# Minibinder mutations against a winged helix-turn-helix regulator

A tryptophan, flanked by other aromatic side chains on a long helix, is the most distinctive residue of this site on a Bacteroidota winged helix-turn-helix transcriptional regulator.

Target sequence: MTNKRDVFRAISDPTRREIINLLFRQPLNLNAISGNFKVSRPAISKHIKILSECGLVVIRQQGRERHCEARLNELNKVSKWVEQYRSFWTNKMDALEQHLSRPNKISKHKPKKIKYERQSHRNRKSI

Starting minibinder, 92 residues: SDEFYKLAEEFDRDMDRLHELLYMLLNALDKGDKKKAKEIKKEAEKVIQILRKKLEKLKNMAKTPLEKYIYSQAKSKKPFIDRFQKLLDMMN

Modelled complex:
């Protein structure tokens, strides 16, 4: 229900971008991160939560401390909300394909992704 | 400095617009409103062209690891964009 778990919106805040760049150099705990900024520690913690929820930061318990590290260029596990959002729009695209692939004479079952490529190859016409 | 991230935000907004146009197109087709469907197709093709141009600019501007990661996320939308164009081509 919120868009703040989207990567593009997560990095729209300059402070969050700077936090990521800091963590790219090395993992840090919250106190070390906070020492680099003029905002309160609760504000830094909130930024870290946002970055963690979109998969840009991982929080790992190491002894008594929690260390944050950046997860750039790794396949991040997306949240269930992001997965549901992607599925929703894929289903809408499937629905469009199904609508356009129903000629009155030769309509078939919903094309699968593989059949879609073959059917799209045969039926590529601009309307 | 911030030019890359402003462009990435614009790309994200244009993707939201493309999603909206897909939804509107389905509704127009479901109602049999061919005039509306043609209007939506034309607008969707404009947005697709804008998205493709912005994606290429993001590719060329990405230098830092974070910028390259953000570009990779934008690039992951390309299959959706390309599929929509292919389906729009089937309408006429």
């Amino acid at each position: 229900m919120t868009n703040k778990r989207d990567v593009f919106r997560a990095i729209s805040d300059p402070t969050r971008r700077e936090i990521i760049n800091l963590l790219f150099r090395q993992p840090l705990n919250l106190n070390a991160i906070s020492g680099n900024f003029k905002v309160s520690r609760p504000a830094i913690s909130k930024h870290i939560k946002i970055l963690s929820e979109c998969g840009l930061v991982v929080i790992r318990q190491q002894g008594r401390e929690r260390h944050c590290e950046a997860r750039l260029n790794e396949l991040n596990k997306v949240s269930k909300w992001v997965e549901q959002y992607r599925s929703f729009w894929t289903n809408k695209m499937d629905a469009l394909e199904q609508h356009l692939s129903r000629p009155n004479k030769i309509s078939k079952h919903k094309p699968k992704k593989i059949k879609y490529e073959r059917q799209s190859h045969r039926n590529r016409k601009s309307i | 400095s911030d030019e890359f991230y402003k462009l990435a935000e614009e790309f994200d907004r244009d993707m939201d617009r493309l999603h909206e146009l897909l939804y509107m197109l389905l509704n127009a087709l479901d109602k049999g409103d061919k005039k509306k469907a043609k209007e939506i197709k034309k607008e969707a093709e404009k947005v697709i062209q804008i998205l493709r141009k912005k994606l290429e600019k993001l590719k060329n501007m990405a230098k830092t690891p974070l910028e390259k990661y953000i570009y990779s996320q934008a690039k992951s939308k390309k299959p959706f964009i390309d599929r929509f164009q292919k389906l729009l081509d089937m309408m006429n």

The binder's first and third helices met the target around that tryptophan, Trp89, and at a second patch around Phe8, Ile11 and Arg17. All structures and rankings here came from prediction, and no affinity was measured. Each variant was compared with its parent sequence, the best design at that point.

## L66T

Binder Leu66, in helix 3, lay against target Ile11, Arg17 and Ile20. With threonine there, the variant ranked far worse and was dropped. Thr66 made no lasting target contact, the pose shifted, and binder Asp2 and Tyr5 lost their hold on the same patch. The shorter, more polar side chain probably could not cover this largely nonpolar surface.

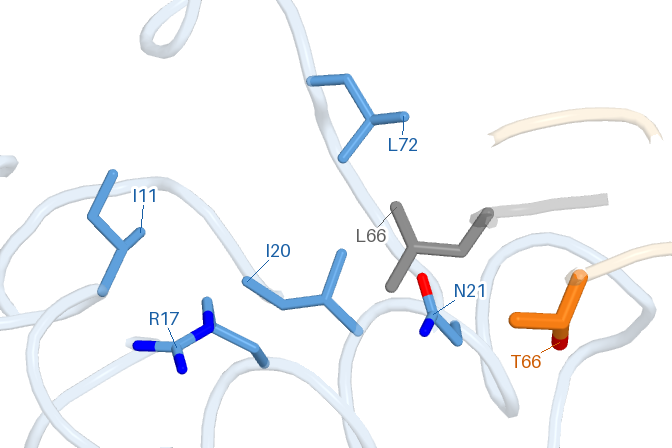
L66T near target Ile11, Arg17 and Ile20, with the old side chain gray, the new one orange and target residues blue. Only one of the repeated predictions is pictured each time, with dashes for its possible hydrogen bonds; the text counts only contacts that most of the models share.

## H19A

In helix 1, binder His19 touched target Tyr85 and Trp89 and hydrogen-bonded to the tyrosine. Alanine scored above it, and H19A entered the parent sequence. Ala19 sat against target Phe88 and Trp89 in a shifted pose. Binder Glu9 reached target Phe8 and binder Asp12 formed a salt bridge with target Lys4, while binder Tyr23 and Ile70 lost contacts. A small side chain may have let the helix settle more comfortably against the aromatic rings.

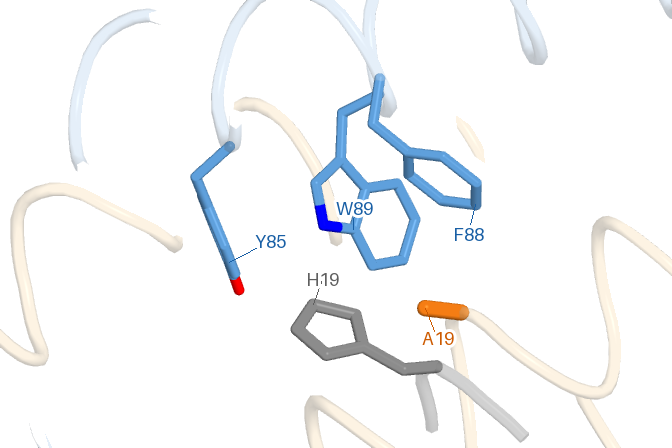
H19A beside target Tyr85, Phe88 and Trp89.

## L18F

Binder Leu18, in helix 1, rested on target Trp89. The phenylalanine variant was inferior by the score, so leucine stayed. Phe18 touched target Met93 as well as Trp89, but the salt bridge from binder Asp12 to target Lys4 disappeared amid other rearrangements. The rigid ring may have disturbed the fit.

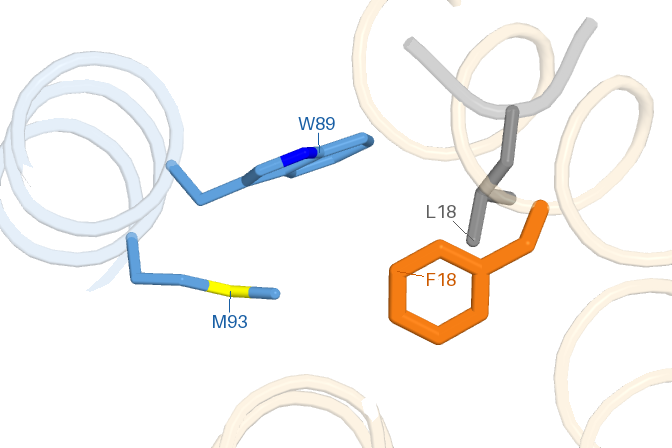
L18F with target Trp89 and Met93.

## K77W

Binder Lys77, in helix 3, contacted target Tyr85. Tryptophan ranked about level with it and was not kept. Trp77 spread across target Tyr85, Arg86 and Trp89, and binder Asp16 gained a hydrogen bond to that tyrosine, but binder Ala19 parted from target Phe88. Gains and losses may have cancelled.

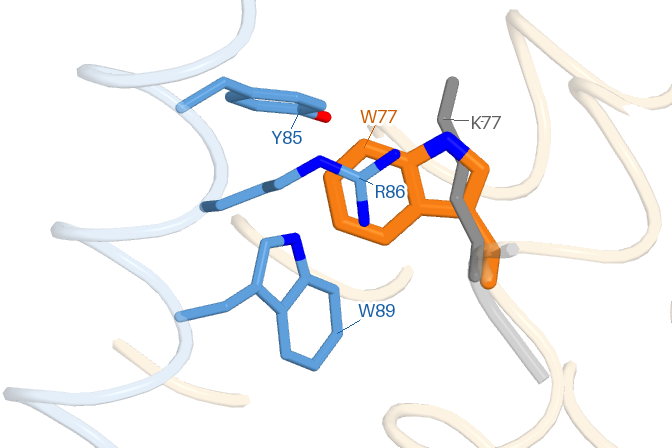
K77W alongside target Tyr85, Arg86 and Trp89.

## Y69W

Binder Tyr69, in helix 3, leaned on target Leu72 and Leu75. The mutation to tryptophan ranked better and was carried forward with H19A. Trp69 contacted target Leu72 and the loop residue Leu56, and hydrogen-bonded to the Leu72 backbone. Indole probably suited this spot because it offers both a broad nonpolar face and an NH donor.

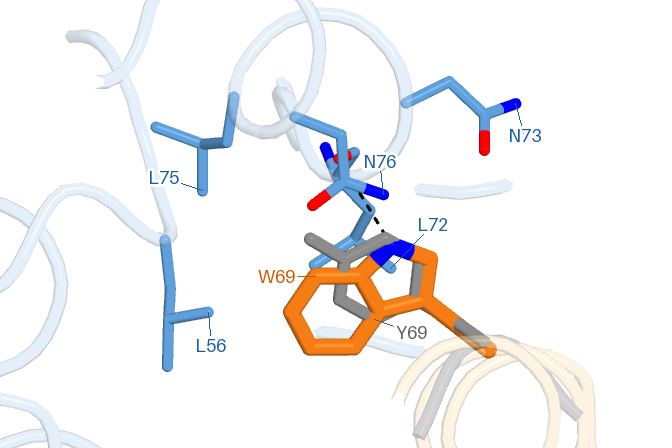
Y69W among target Leu56, Leu72 and Leu75.

## L18Y

Tyrosine replaced binder Leu18, the helix 1 neighbor of target Trp89. This variant scored far below the parent sequence and was discarded. Tyr18 reached target Trp89 and Met93, while binder Phe84 replaced Phe80 against that methionine. As with phenylalanine, a ring seemed to fit poorly, though the contacts did not explain the size of the drop.

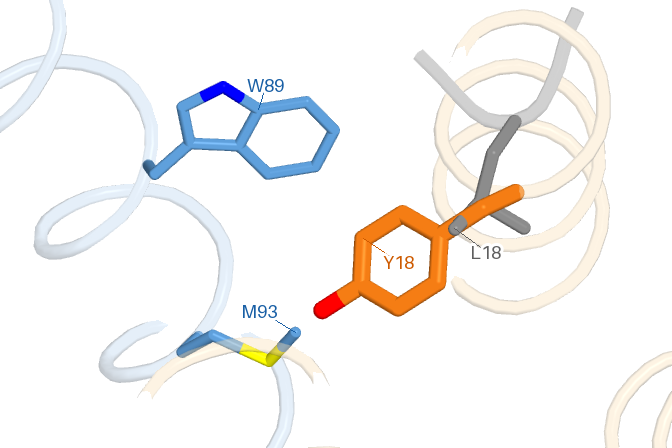
L18Y next to target Trp89 and Met93.

## L25W

Farther along helix 1, binder Leu25 met target Leu96. Tryptophan ranked far worse, leaving the parent sequence unchanged. Trp25 still touched Leu96, but the pose moved: binder Met15 and Leu18 came away from target Trp89, and binder Asp16 lost its salt bridge with target Arg5. The extra bulk probably levered the helix out of place.

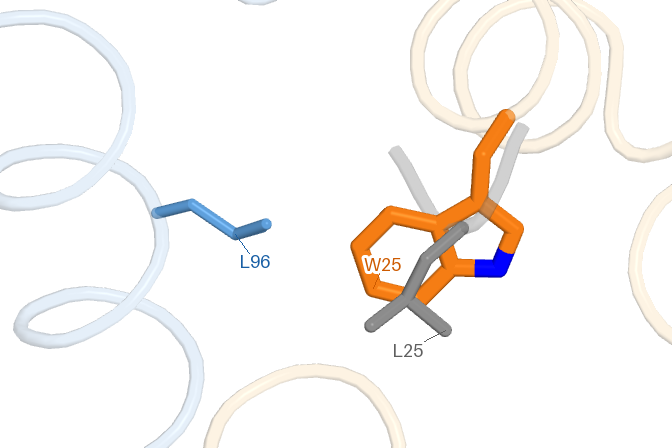
L25W beside target Leu96.

## Y5Q

Near the start of helix 1, binder Tyr5 covered target Ile11 and Arg17. Glutamine scored below it and was not adopted. Gln5 retained only Ile11, and the salt bridges from binder Asp12 and Asp16 to target Lys4 were lost. The ring may have steadied this end of the helix in a way a flexible amide could not.

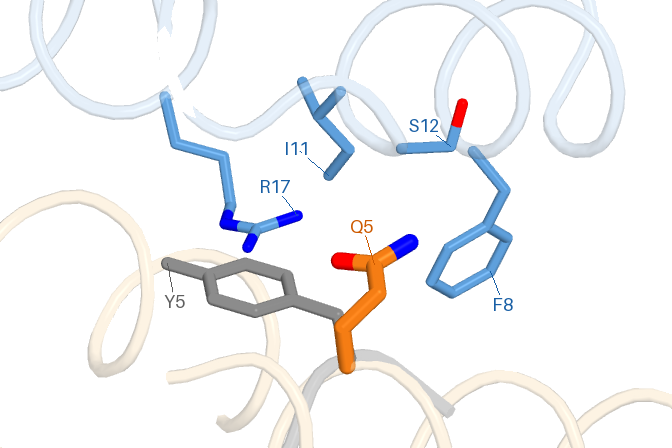
Y5Q near target Phe8, Ile11 and Arg17.

## I70L

Binder Ile70, in helix 3, touched target Ile11. Its isomer leucine proved superior by the score and joined H19A and Y69W in the parent sequence. Leu70 kept Ile11 and also reached target Phe8. Moving the branch one carbon farther from the backbone probably improved the shape match, and leucine also generally favors helices.

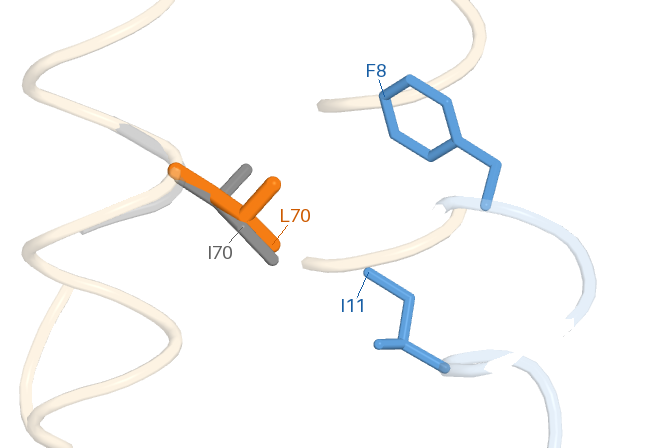
I70L with target Phe8 and Ile11.

## Y23L

Binder Tyr23, in helix 1, only grazed target Lys92. Substituting leucine left the ranking essentially unchanged, and tyrosine was retained. Leu23 contacted target Phe88 and Lys92, while binder Arg13 came close to the like-charged target Arg5. That repulsion may have offset the added packing.

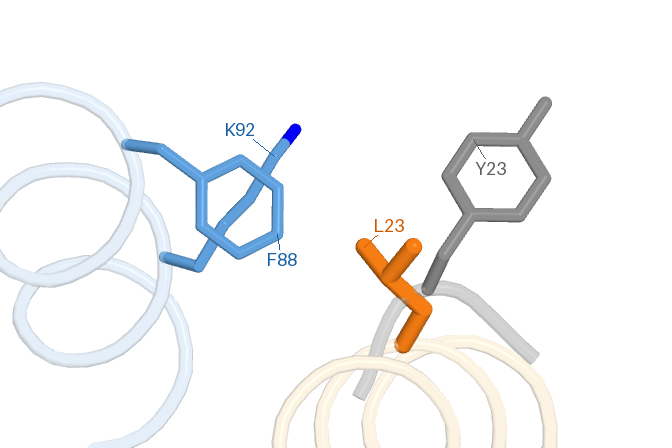
Y23L beside target Phe88 and Lys92.

## D2E

At the tip of helix 1, binder Asp2 formed a salt bridge with target Arg17. The glutamate variant scored on a par with the parent sequence and was set aside. Glu2 made the same bridge, suggesting that either chain length could deliver the charge.

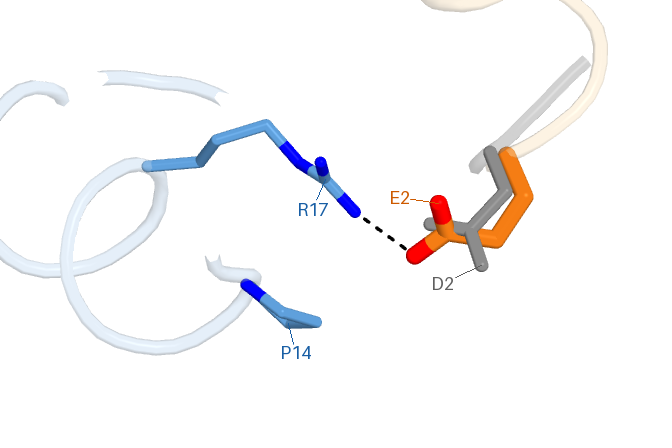
D2E near target Pro14 and Arg17.

## A19V

Binder Ala19 nestled against target Phe88 and Trp89. Valine ranked worse, so alanine remained. Val19 kept Trp89 but lost Phe88, although contacts appeared elsewhere, including a hydrogen bond from binder Trp69 to target Asn76. Together with the histidine result, this suggested that the position suited a small, helix-favoring residue.

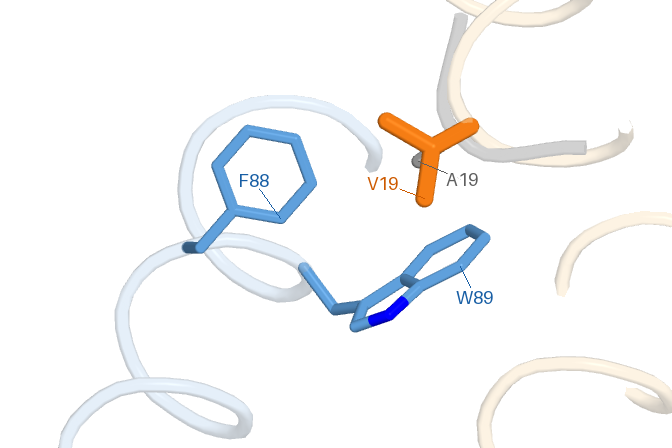
A19V with target Phe88 and Trp89.

## L18R

Binder Leu18, still against target Trp89, was changed to arginine. The result was inferior by the score and was not taken forward. Arg18 merely brushed target Tyr85, Trp89 and Met93, and binder Ala19 lost target Phe88. With both rings and a long, charged chain disfavored, compact hydrophobic packing seemed to matter here.

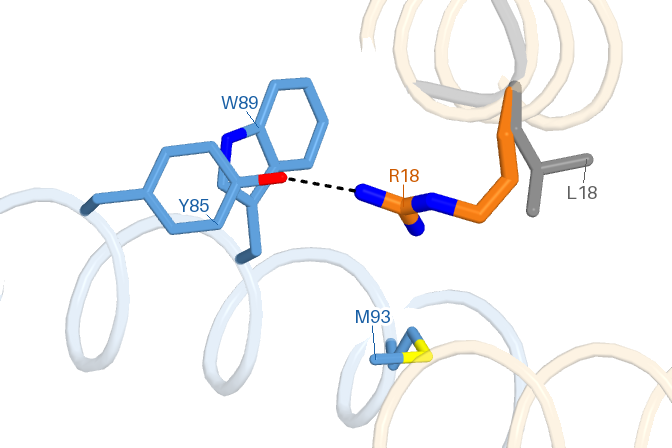
L18R among target Tyr85, Trp89 and Met93.

## D30E

Late in helix 1, binder Asp30 hydrogen-bonded to target His99. Glutamate made no appreciable difference to the ranking and was not kept. Glu30 had no persistent target partner, so the original bond probably contributed little.

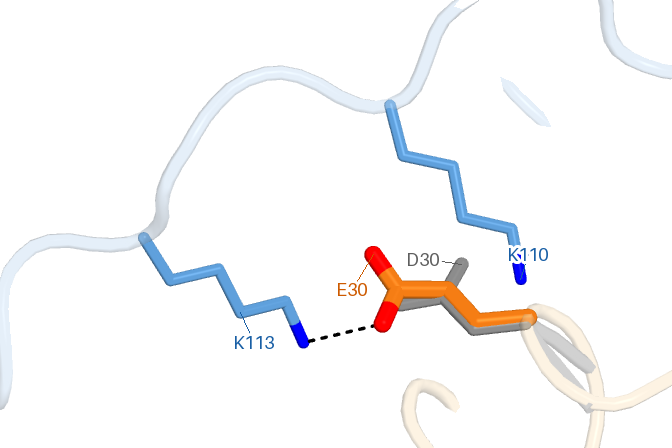
D30E with target Lys110 and Lys113, the old binder superimposed on the new pose.

## R52Y

Binder Arg52, in helix 2, had no regular contact with the target. A tyrosine there scored about the same, and the parent sequence stood. Tyr52 was equally unengaged, as might be expected outside the interface.

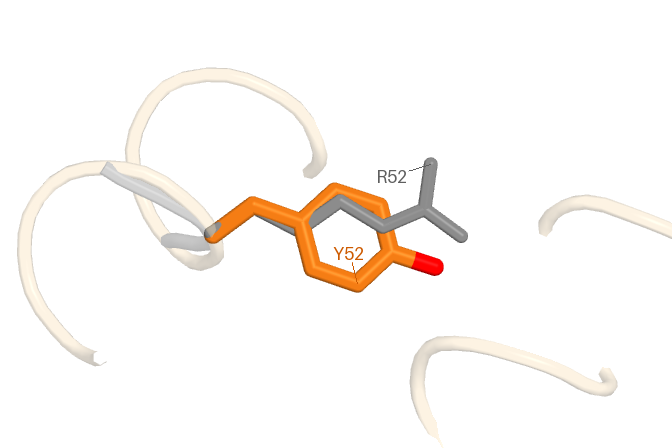
R52Y, with no target residue near enough to show.

## L29M

Binder Leu29, in helix 1, lay against target His99. The methionine variant ranked alongside the parent sequence without replacing it. Met29 reached target Leu96, His99 and Leu100, but the pose shifted and binder Trp69 lost target Leu56. The local gain may have been paid for across the interface.

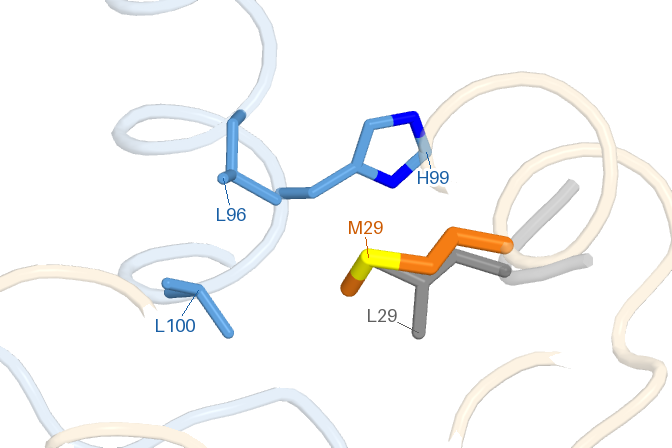
L29M beside target Leu96, His99 and Leu100.

## K34F

Binder Lys34, in helix 2, lacked a stable target partner. Phenylalanine was neither superior nor inferior by the score, and lysine stayed. Phe34 found no partner either, which probably explained the result, although binder Trp69 slipped off target Leu56.

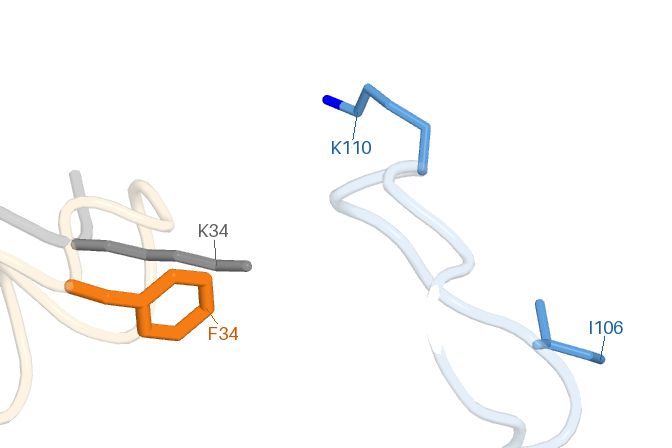
K34F with target Ile106 and Lys110.

## R83E

In helix 3, binder Arg83 touched target Met93 and formed salt bridges with target Asp94 and Glu97. Reversing its charge with glutamate gave a comparable score, and arginine was retained. Glu83 kept Met93 but lost the bridges and sat near the like-charged Glu97. Binder Phe84 gained contact with target Met93, which may have compensated, or the bridges may have been worth little.

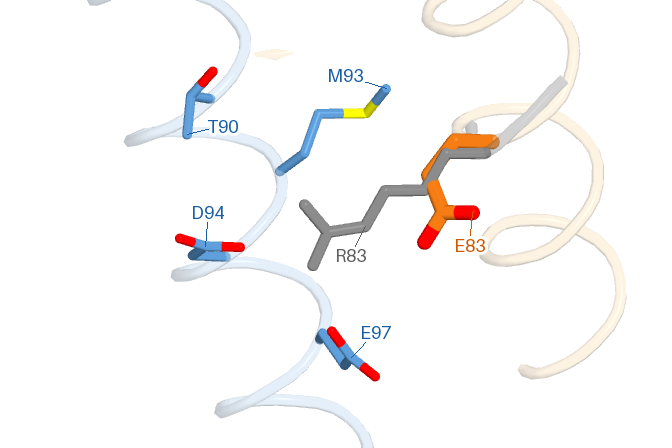
R83E near target Met93, Asp94 and Glu97.

## Y5D

Aspartate replaced binder Tyr5, whose ring lay across target Ile11 and Arg17. The variant ranked far worse and was rejected. Asp5 formed a salt bridge with Arg17 but lost Ile11. Glutamine had kept Ile11 and suffered less, suggesting that nonpolar coverage mattered more here than charge pairing.

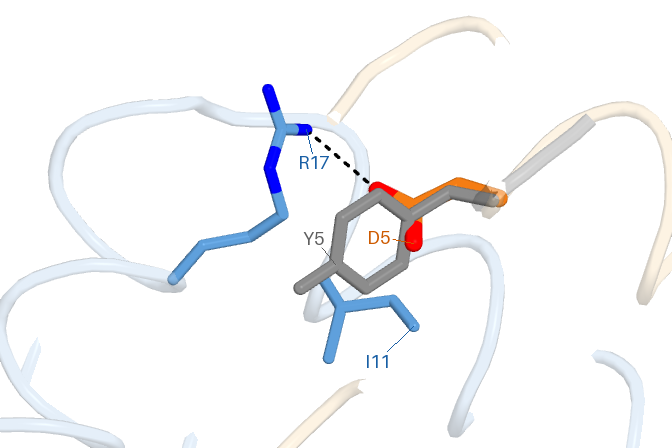
Y5D with target Ile11 and Arg17.

## H19A, Y69W and I70L together

The best design carried these three mutations and ranked far better than the starting sequence, with a confidently predicted interface.

Final sequence: SDEFYKLAEEFDRDMDRLAELLYMLLNALDKGDKKKAKEIKKEAEKVIQILRKKLEKLKNMAKTPLEKWLYSQAKSKKPFIDRFQKLLDMMN

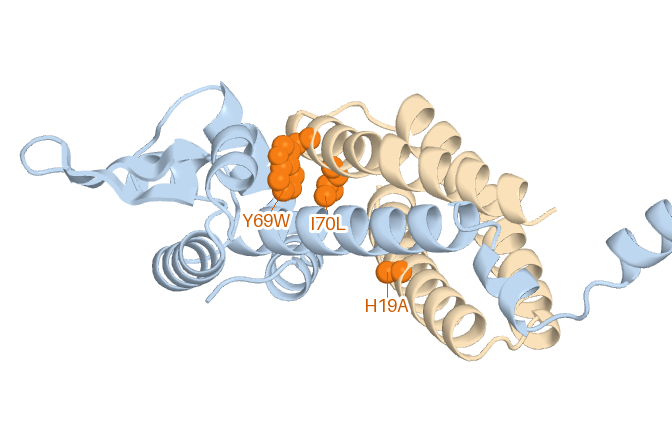
The final complex, with the target pale blue, the binder pale orange and the side chains changed by H19A, Y69W and I70L as orange spheres.

## What this target wants from a binder

The predictions favored closely fitted hydrophobic side chains on both patches. Around target Trp89, they preferred a small alanine at binder position 19 and leucine at 18, with binder Met15, Leu22 and Phe80 completing the cluster. Binder Leu25, Leu26, Phe84 and Leu87 surrounded target Leu96, though of these only Leu25 was varied.

Around target Phe8, Ile11 and Arg17, the favored binder residues were an aromatic tyrosine at 5 and leucines at 66 and 70, while either acidic residue served at 2. At binder position 69, tryptophan supplied a broad ring for target Leu56 and Leu72 and a hydrogen bond to the backbone.

The predictions argued against rings or arginine at binder position 18, larger residues at 19, tryptophan at 25, and smaller polar residues at 5 or 66. The mutations tried at 23, 29, 30, 77 and 83, and in helix 2, made little difference. An extra contact or salt bridge did not reliably improve predicted binding, particularly when packing elsewhere was lost.